The target was an SGNH/GDSL hydrolase family protein from bacteria: MSKELPLVYVVGDSISIQYGPYLEKALRGFFRFKRKGGEGEALLNLDQPAGANAGDSRMTLAYLSTLVCRADFECDVLMLNCGLHDIKRSPKNRDIQIPLDEYRSNLEQIVHLCVLNDIRFIWLRTTPVVDAIHNHPKMNFHRHAEDLNAYNDCADSVMERADAAAIDLFRFTRNLGADDELFIDHVHYLEAIREKQGLFLAGSLCGWLNRI

The starting design was a 76-residue minibinder: DLRMKSKKKVIDGYEVSAFQSLVNDELWLVVVMRGKDIVALHTYKRGDDVTFEVVGGKDAIPEAKLQKIADEILAN

Structure prediction before any mutation:
């Protein structure tokens, strides 16, 4: 008779790859931990979704649609985010990678997929973007805080209508300090911030599971 | 059922929660809150060393105080 810990499965972009080791460490002894495979491949370029980097909402929906059909798929709680890749804009013509209406539809389909497959999931609000930090003149893609806020508002609406759990990683991260105390590059966080994000998620997960 | 045995108490003005591992009844995750923020987190095995902590914002909690909080929430 196996006493087996419940399994947390993480799907997200490069932000989740970076906080992931700290989240896993904090959950050790309380949960098993898995994520989309291919961390080595993703680490070659965190700006390009490959391997463990599940990319935008379109890629995430496609991945999850395949994942839930696998005979070896196991998940007690899915921790889920997408959004930073969705809001990438071309500097030249300002086209956005995933339009807001498509983002909404993709999230609705992801939620529906989880409900149909009895997957308990927790949405993670997308972490901050700061225009001046992100959009220096030689960046070949831009992100804007205005888009981030609109896409987080959109996700909030989808999750509220679905009565889905959400963890406010945006607000937690925003409150950890001034902009120059948070970011190491255009969008990624200093190591100490990643550690705090992982620990916040571990504690928040336990709080959510025991609220009733 | 993913529910864990838990304890909740206000200690020194912090909301403190402790969650027991589903498979190891000596292992607890202690979460220290101030308002909506998690300001520290310890993995604590009864009678063993504290493993790590979380410090949110600029209000660091001294390690000795965190140990005292963990001992108090887990006392029986």
């Amino acid at each position: 008779m196996s006493k087996e810990l419940p399994l947390v499965y993480v799907v997200g972009d490069s932000i989740s790859i970076q906080y992931g080791p700290y989240l896993e460490k904090a959950l050790r002894g309380f949960f098993r931990f898995k994520r989309k495979g291919g961390e080595g491949e993703a680490l070659l370029n965190l700006d390009q979704p490959a391997g463990a980097n599940a990319g935008d909402s379109r890629m995430t929906l496609a991945y999850l649609s395949t994942l839930v059909c696998r005979a070896d798929f196991e998940c007690d709680v899915l921790m889920l985010n997408c959004g930073l890749h969705d809001i990438k804009r071309s500097p030249k013509n300002r086209d956005i990678q995933i339009p807001l209406d498509e983002y909404r539809s993709n999230l609705e389909q992801i939620v529906h997929l989880c409900v149909l497959n009895d997957i308990r999931f927790i949405w993670l609000r997308t972490t901050p973007v700061v225009d001046a930090i992100h959009n220096h003149p030689k960046m070949n893609f831009h992100r804007h805080a205005e888009d981030l806020n609109a896409y987080n508002d959109c996700a909030d609406s989808v999750m509220e209508r679905a009565d889905a759990a959400a963890i406010d990683l945006f607000r937690f991260t925003r409150n950890l300090g001034a902009d120059d105390e948070l970011f190491i590059d255009h969008v990624h966080y200093l190591e100490a911030i990643r550690e705090k994000q992982g620990l916040f998620l571990a504690g928040s997960l336990c709080g959510w599971l025991n609220r009733i | 059922d993913l529910r864990m045995k838990s304890k909740k108490k206000v200690i020194d003005g912090y909301e403190v929660s402790a969650f027991q591992s589903l498979v190891n009844d000596e292992l607890w995750l202690v979460v220290v809150m101030r308002g909506k923020d998690i300001v520290a987190l310890h993995t604590y095995k009864r009678g063993d060393d504290v493993t790590f902590e979380v410090v949110g914002g600029k209000d660091a909690i001294p390690e000795a105080k965190l140990q005292k909080i963990a001992d108090e929430i887990l006392a029986n």

The site combined the target's N-terminal loop around P6, the stretch from K25 to F31, and a helix running from E195 to R211, with F172 and L176 nearby. The binder met it with β-strands and loops. All structures and binding outcomes here came from computation, and nothing was measured. Every substitution was made in the binder, on the running best at the time.

The first design was L41->N, replacing a strand leucine that rested against the target's L199. It was predicted to bind worse than the start. Asparagine still touched L199 and added a hydrogen bond to its backbone, which perhaps did not repay the cost of taking a polar amide out of water.

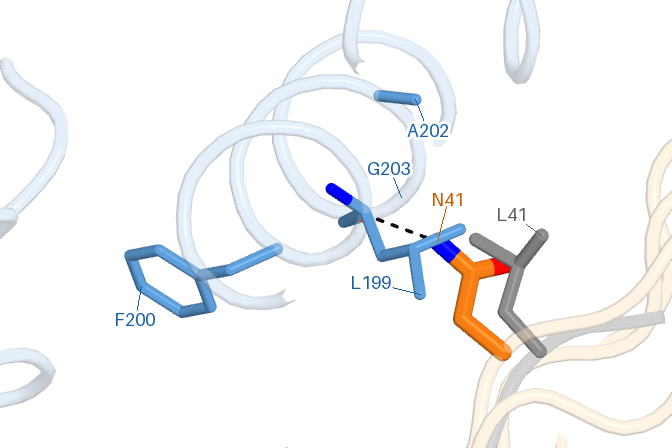
L41->N, with the old side chain in gray, the new one in orange, and target residues L199, F200, A202 and G203 in blue. These views use one predicted model apiece and draw its polar contacts as dashes; the description keeps to bonds found in a majority of the models.

S21->E and V23->M came together in one loop. The serine had hydrogen-bonded to the backbone of the target's G29 and touched F30, while the valine lay against its K3, E4 and L5. Predicted binding was far worse. The binder could not be placed reliably, leaving no contacts to explain why.

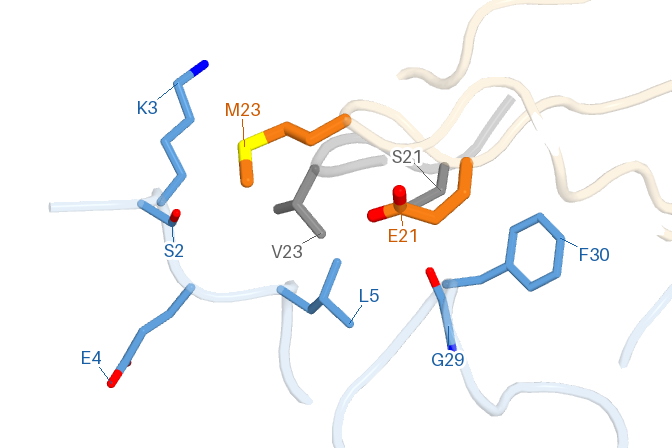
S21->E and V23->M with target residues K3, E4, L5, G29 and F30.

Next, S21->T was paired with L29->I on the third strand. Both old residues touched the target's F30. This design was also predicted to bind far worse. Both replacements kept F30, and isoleucine reached the target's C206, but the G29 hydrogen bond vanished and the binder's L22 left the target's P6. A loosened loop may have been responsible, though either substitution could have caused it.

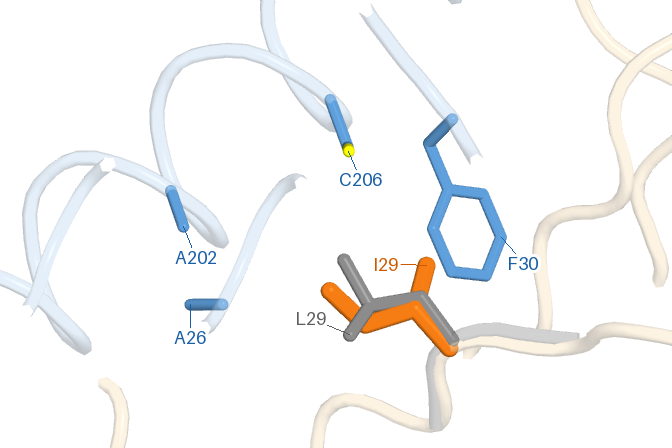
L29->I with target residues A26, F30, A202 and C206.

F19->Y and I38->F changed two strands. The phenylalanine had lain on the target's C206, G207 and N210, and the isoleucine on its F200 and G203. The pair was predicted to bind better and became the running best. Y19 kept C206 and N210, F38 found no consistent partner, and the binder's M4 gained packing against N210. Tyrosine's hydroxyl may suit that partly polar patch, but its contribution was not isolated.

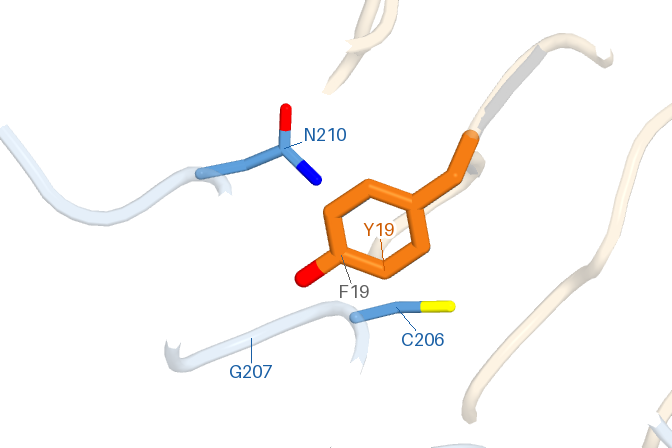
F19->Y with target residues C206, G207 and N210.

S21->N then replaced the serine that contacted the target's G29 and F30. Predicted binding was better again, and the substitution was carried forward. Asparagine preserved both contacts while the binder shifted. Its R3 gained contacts with the target's N210 and I212, although its L2 and M4 lost some packing. The longer side chain may have allowed the same hydrogen bond from a more favorable pose.

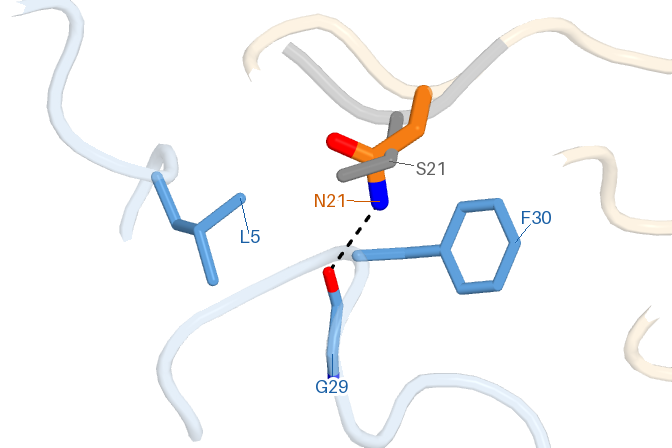
S21->N with target residues L5, G29 and F30.

V32->I was combined with the reversion F38->I. The valine, on the third strand, had no lasting target contact, while F38 by now lay against the target's F172, L199 and F200. This design was predicted to bind far better and became the running best. I38 touched the target's K196, L199 and F200, and the binder's M33 and L2 picked up the target's F172 and D76, respectively. Removing the ring may have made room for M33. I32 made no regular contact, but an indirect contribution remained possible.

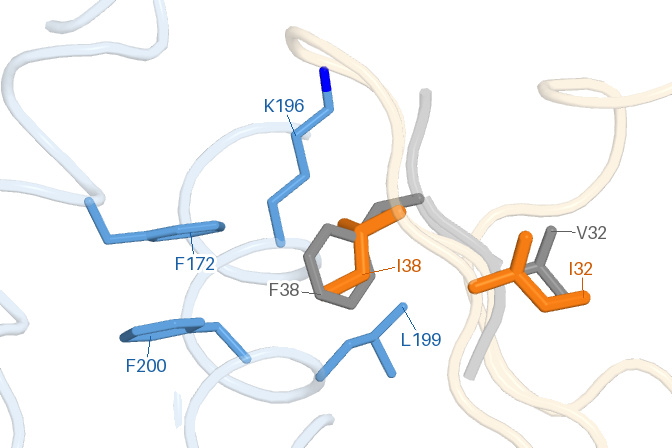
F38->I and V32->I with target residues F172, K196, L199 and F200.

K36->E reversed the charge of a loop lysine that leaned on the target's L176 and hydrogen-bonded through its own backbone to the target's K196. The result was predicted to bind worse. Glutamate traded those contacts for a salt bridge with the target's R171 and a hydrogen bond to its N175. The new polar pairings were apparently worth less than the old arrangement.

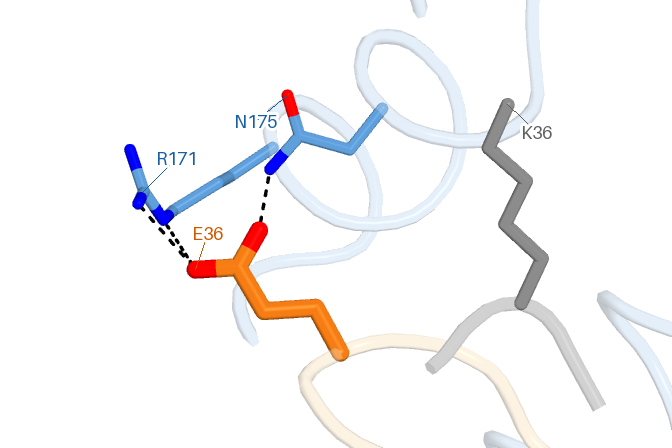
K36->E with target residues R171 and N175, the old binder overlaid on the new pose.

V55->Y enlarged a fifth-strand residue that touched the target's K25. Binding was predicted to be far worse. Tyrosine sat against the target's F172 and K196 instead, and the binder moved, with its N21 switching from the backbone of the target's G29 to that of R28. Accommodating the ring probably pulled that loop out of place.

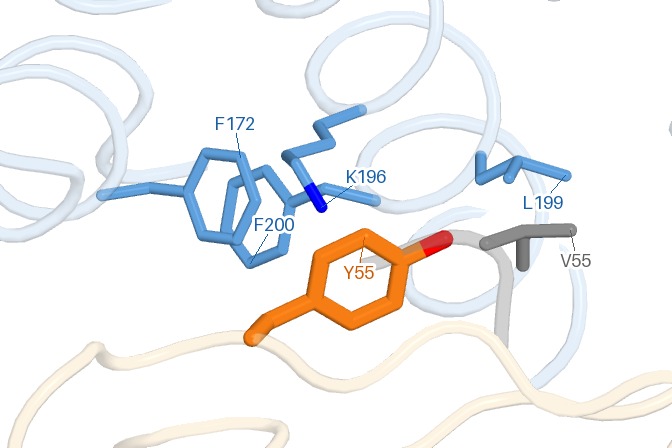
V55->Y with target residues F172, K196, L199 and F200, the old binder overlaid on the new pose.

Y19->S removed the ring covering the target's C206 and G207. The design was predicted to bind far worse, and no dependable pose emerged. Glycine leaves a flat patch on a helix, which an aromatic ring can cover and serine was probably too small to reach.

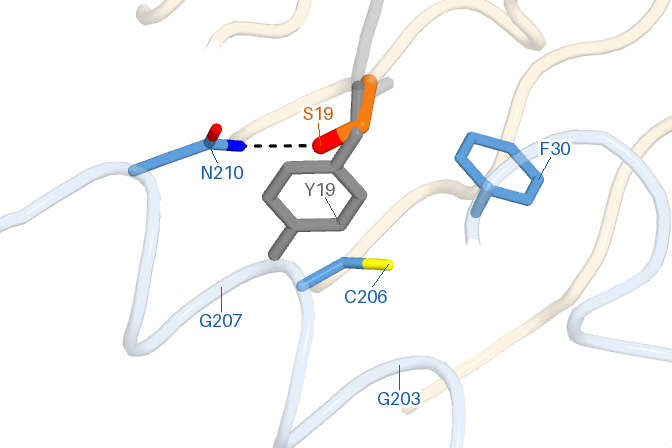
Y19->S with target residues F30, G203, C206, G207 and N210.

Y19->F and N21->S restored two starting residues, at positions touching the target's C206 and G207 and its G29 and F30, respectively. Predicted binding was far worse. Those local contacts survived, but the pose changed. The binder's R3 and S6 lost the target's N210, and its M33 lost F172. The damage seemed to lie in how the whole binder sat.

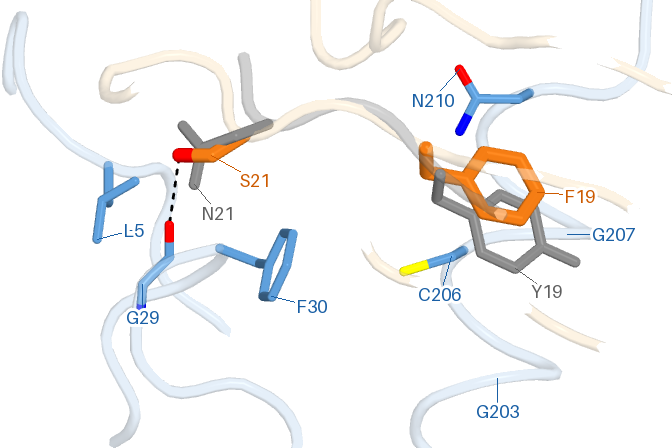
Y19->F and N21->S with target residues G29, F30, C206, G207 and N210.

Another design joined N21->S with K36->E, replacing the asparagine on the target's G29 and F30 and the lysine on its L176 and K196. It too was predicted to bind far worse. Serine kept the local contacts and glutamate paired with the target's R171, but the binder shifted and shed the same N210 and F172 contacts. Since K36->E alone had cost less, serine likely added to the loss.

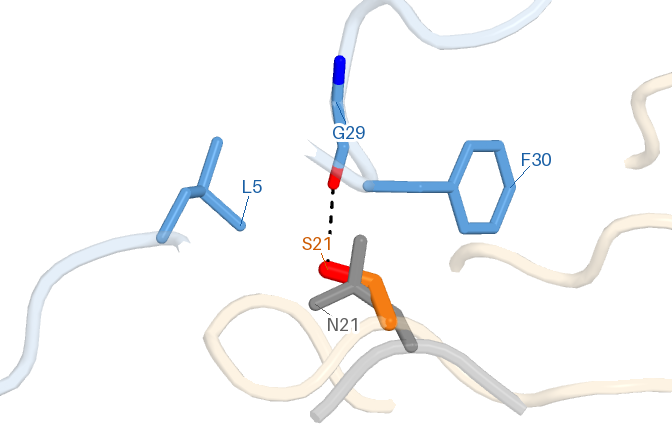
N21->S with target residues L5, G29 and F30.

L2->E and G56->R introduced two charges. The loop leucine had nestled among the target's P6, D76, R120 and L209, whereas the fifth-strand glycine only grazed its E195 and L199. The prediction was for far worse binding. In a shifted pose, E2 merely brushed the target's K3, and R56 sat near the target's R171, also positive. Lost hydrophobic packing and charge repulsion could both have contributed.

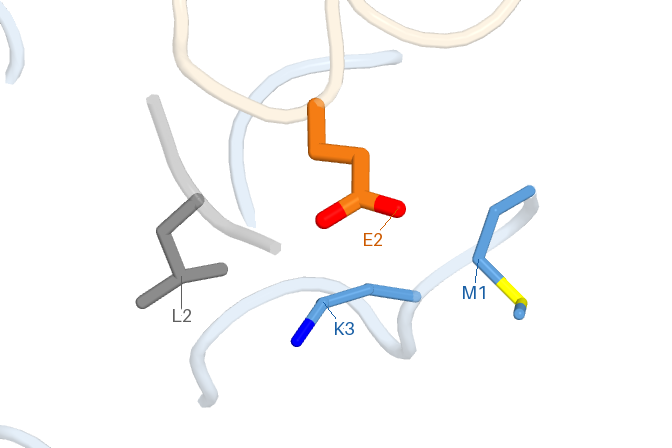
L2->E with target residues M1 and K3, the old binder overlaid on the new pose.

L2->Q and G56->M put uncharged residues in place of the same well-packed leucine and peripheral glycine. This pair was predicted to bind far worse as well, with no trustworthy placement of the binder. Charge alone therefore seemed an incomplete explanation at these positions. The leucine's packing, the glycine's small size, or both may have mattered.

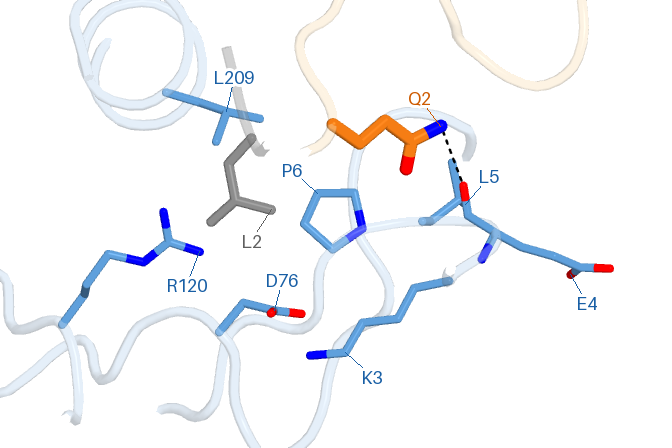
L2->Q with target residues P6, D76, R120 and L209.

L27->F altered a third-strand leucine resting on the target's F30. Predicted binding was about the same, so the running best stood. Phenylalanine kept F30 and also touched the target's G29, suggesting there was room for a ring but little to gain from it.

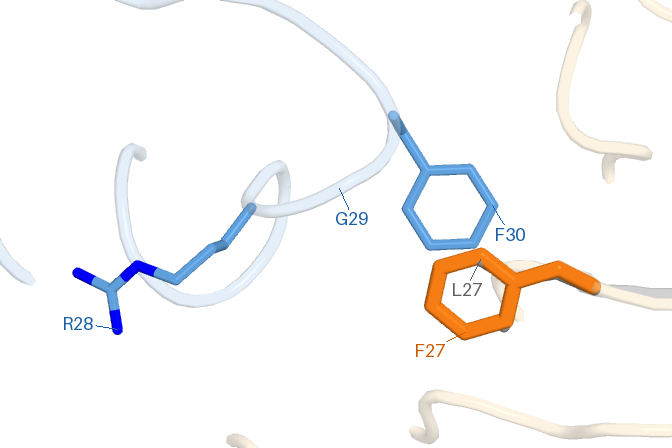
L27->F with target residues R28, G29 and F30.

N21->S and L22->K changed loop neighbors, the first touching the target's G29 and F30 and the second its P6. Together they were predicted to bind far worse. Both replacements held those contacts, yet the binder moved and its R3 and S6 again let go of the target's N210. That recurring pattern pointed toward serine, without clearing the lysine.

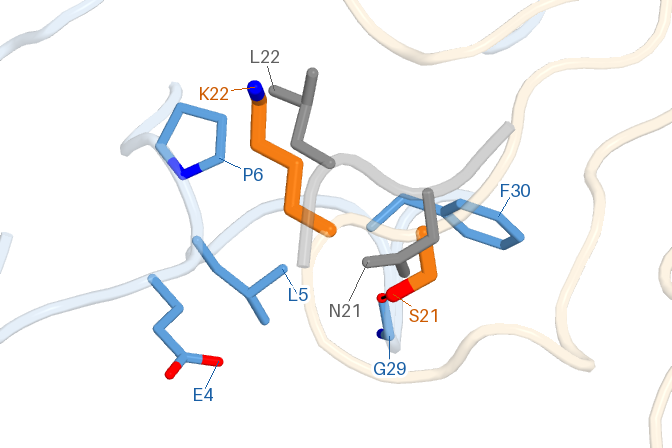
N21->S and L22->K with target residues E4, L5, P6, G29 and F30.

L27->K and K36->Y replaced the leucine on the target's F30 and the lysine on its L176 and K196. Predicted binding was essentially unchanged, and neither substitution was kept. K27 still touched F30, while Y36 retained the L176 packing and the backbone hydrogen bond to K196. Lysine's carbon chain and tyrosine's ring could plausibly supply similar packing, although opposing effects might have canceled.

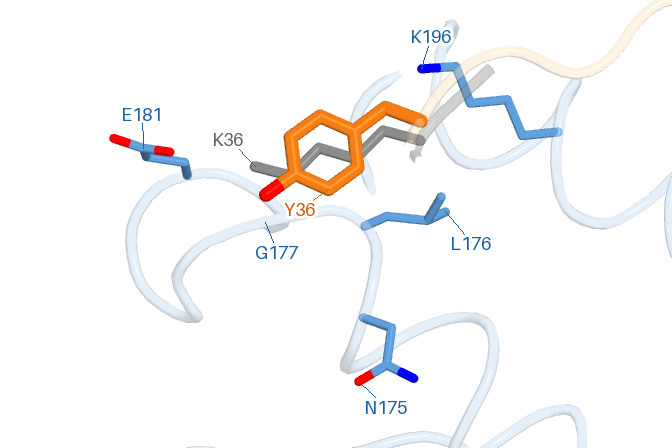
K36->Y with target residues N175, L176, G177, E181 and K196.

The best design overall was the sixth, which carried F19->Y, S21->N and V32->I and was predicted to bind far better than the start: DLRMKSKKKVIDGYEVSAYQNLVNDELWLVVIMRGKDIVALHTYKRGDDVTFEVVGGKDAIPEAKLQKIADEILAN

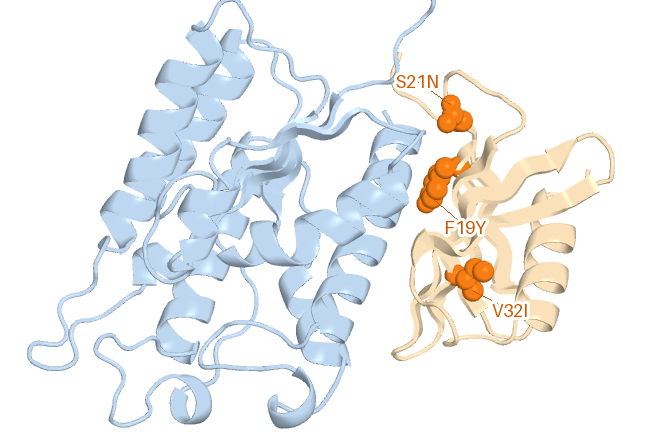
The final complex, with the target in pale blue, the binder in pale orange, and side chains that differ from the start as orange spheres.

For this target, the predictions favored an aromatic ring at binder position 19, over the target's C206 and G207, and asparagine at binder position 21, bonded to the backbone of the target's G29. Single substitutions supported both, whereas tyrosine and phenylalanine were only compared in paired changes. The favored pose also placed the binder's R3, M4 and S6 around the target's N210. Hydrophobic side chains supplied much of the rest, with the binder's L2 against the target's P6 and L209, and its M33 and I38 on the patch formed by the target's F172, L199 and F200.

Binder position 27 appeared tolerant, as did position 36 while it kept the target's L176 and K196. The predictions argued against serine at binder position 19, glutamate at 36, asparagine in place of leucine at 41, a bulky tyrosine at 55, and replacing L2 and G56 together. Above all, they favored side chains that preserved the whole pose, since a new hydrogen bond or salt bridge did not by itself improve predicted binding.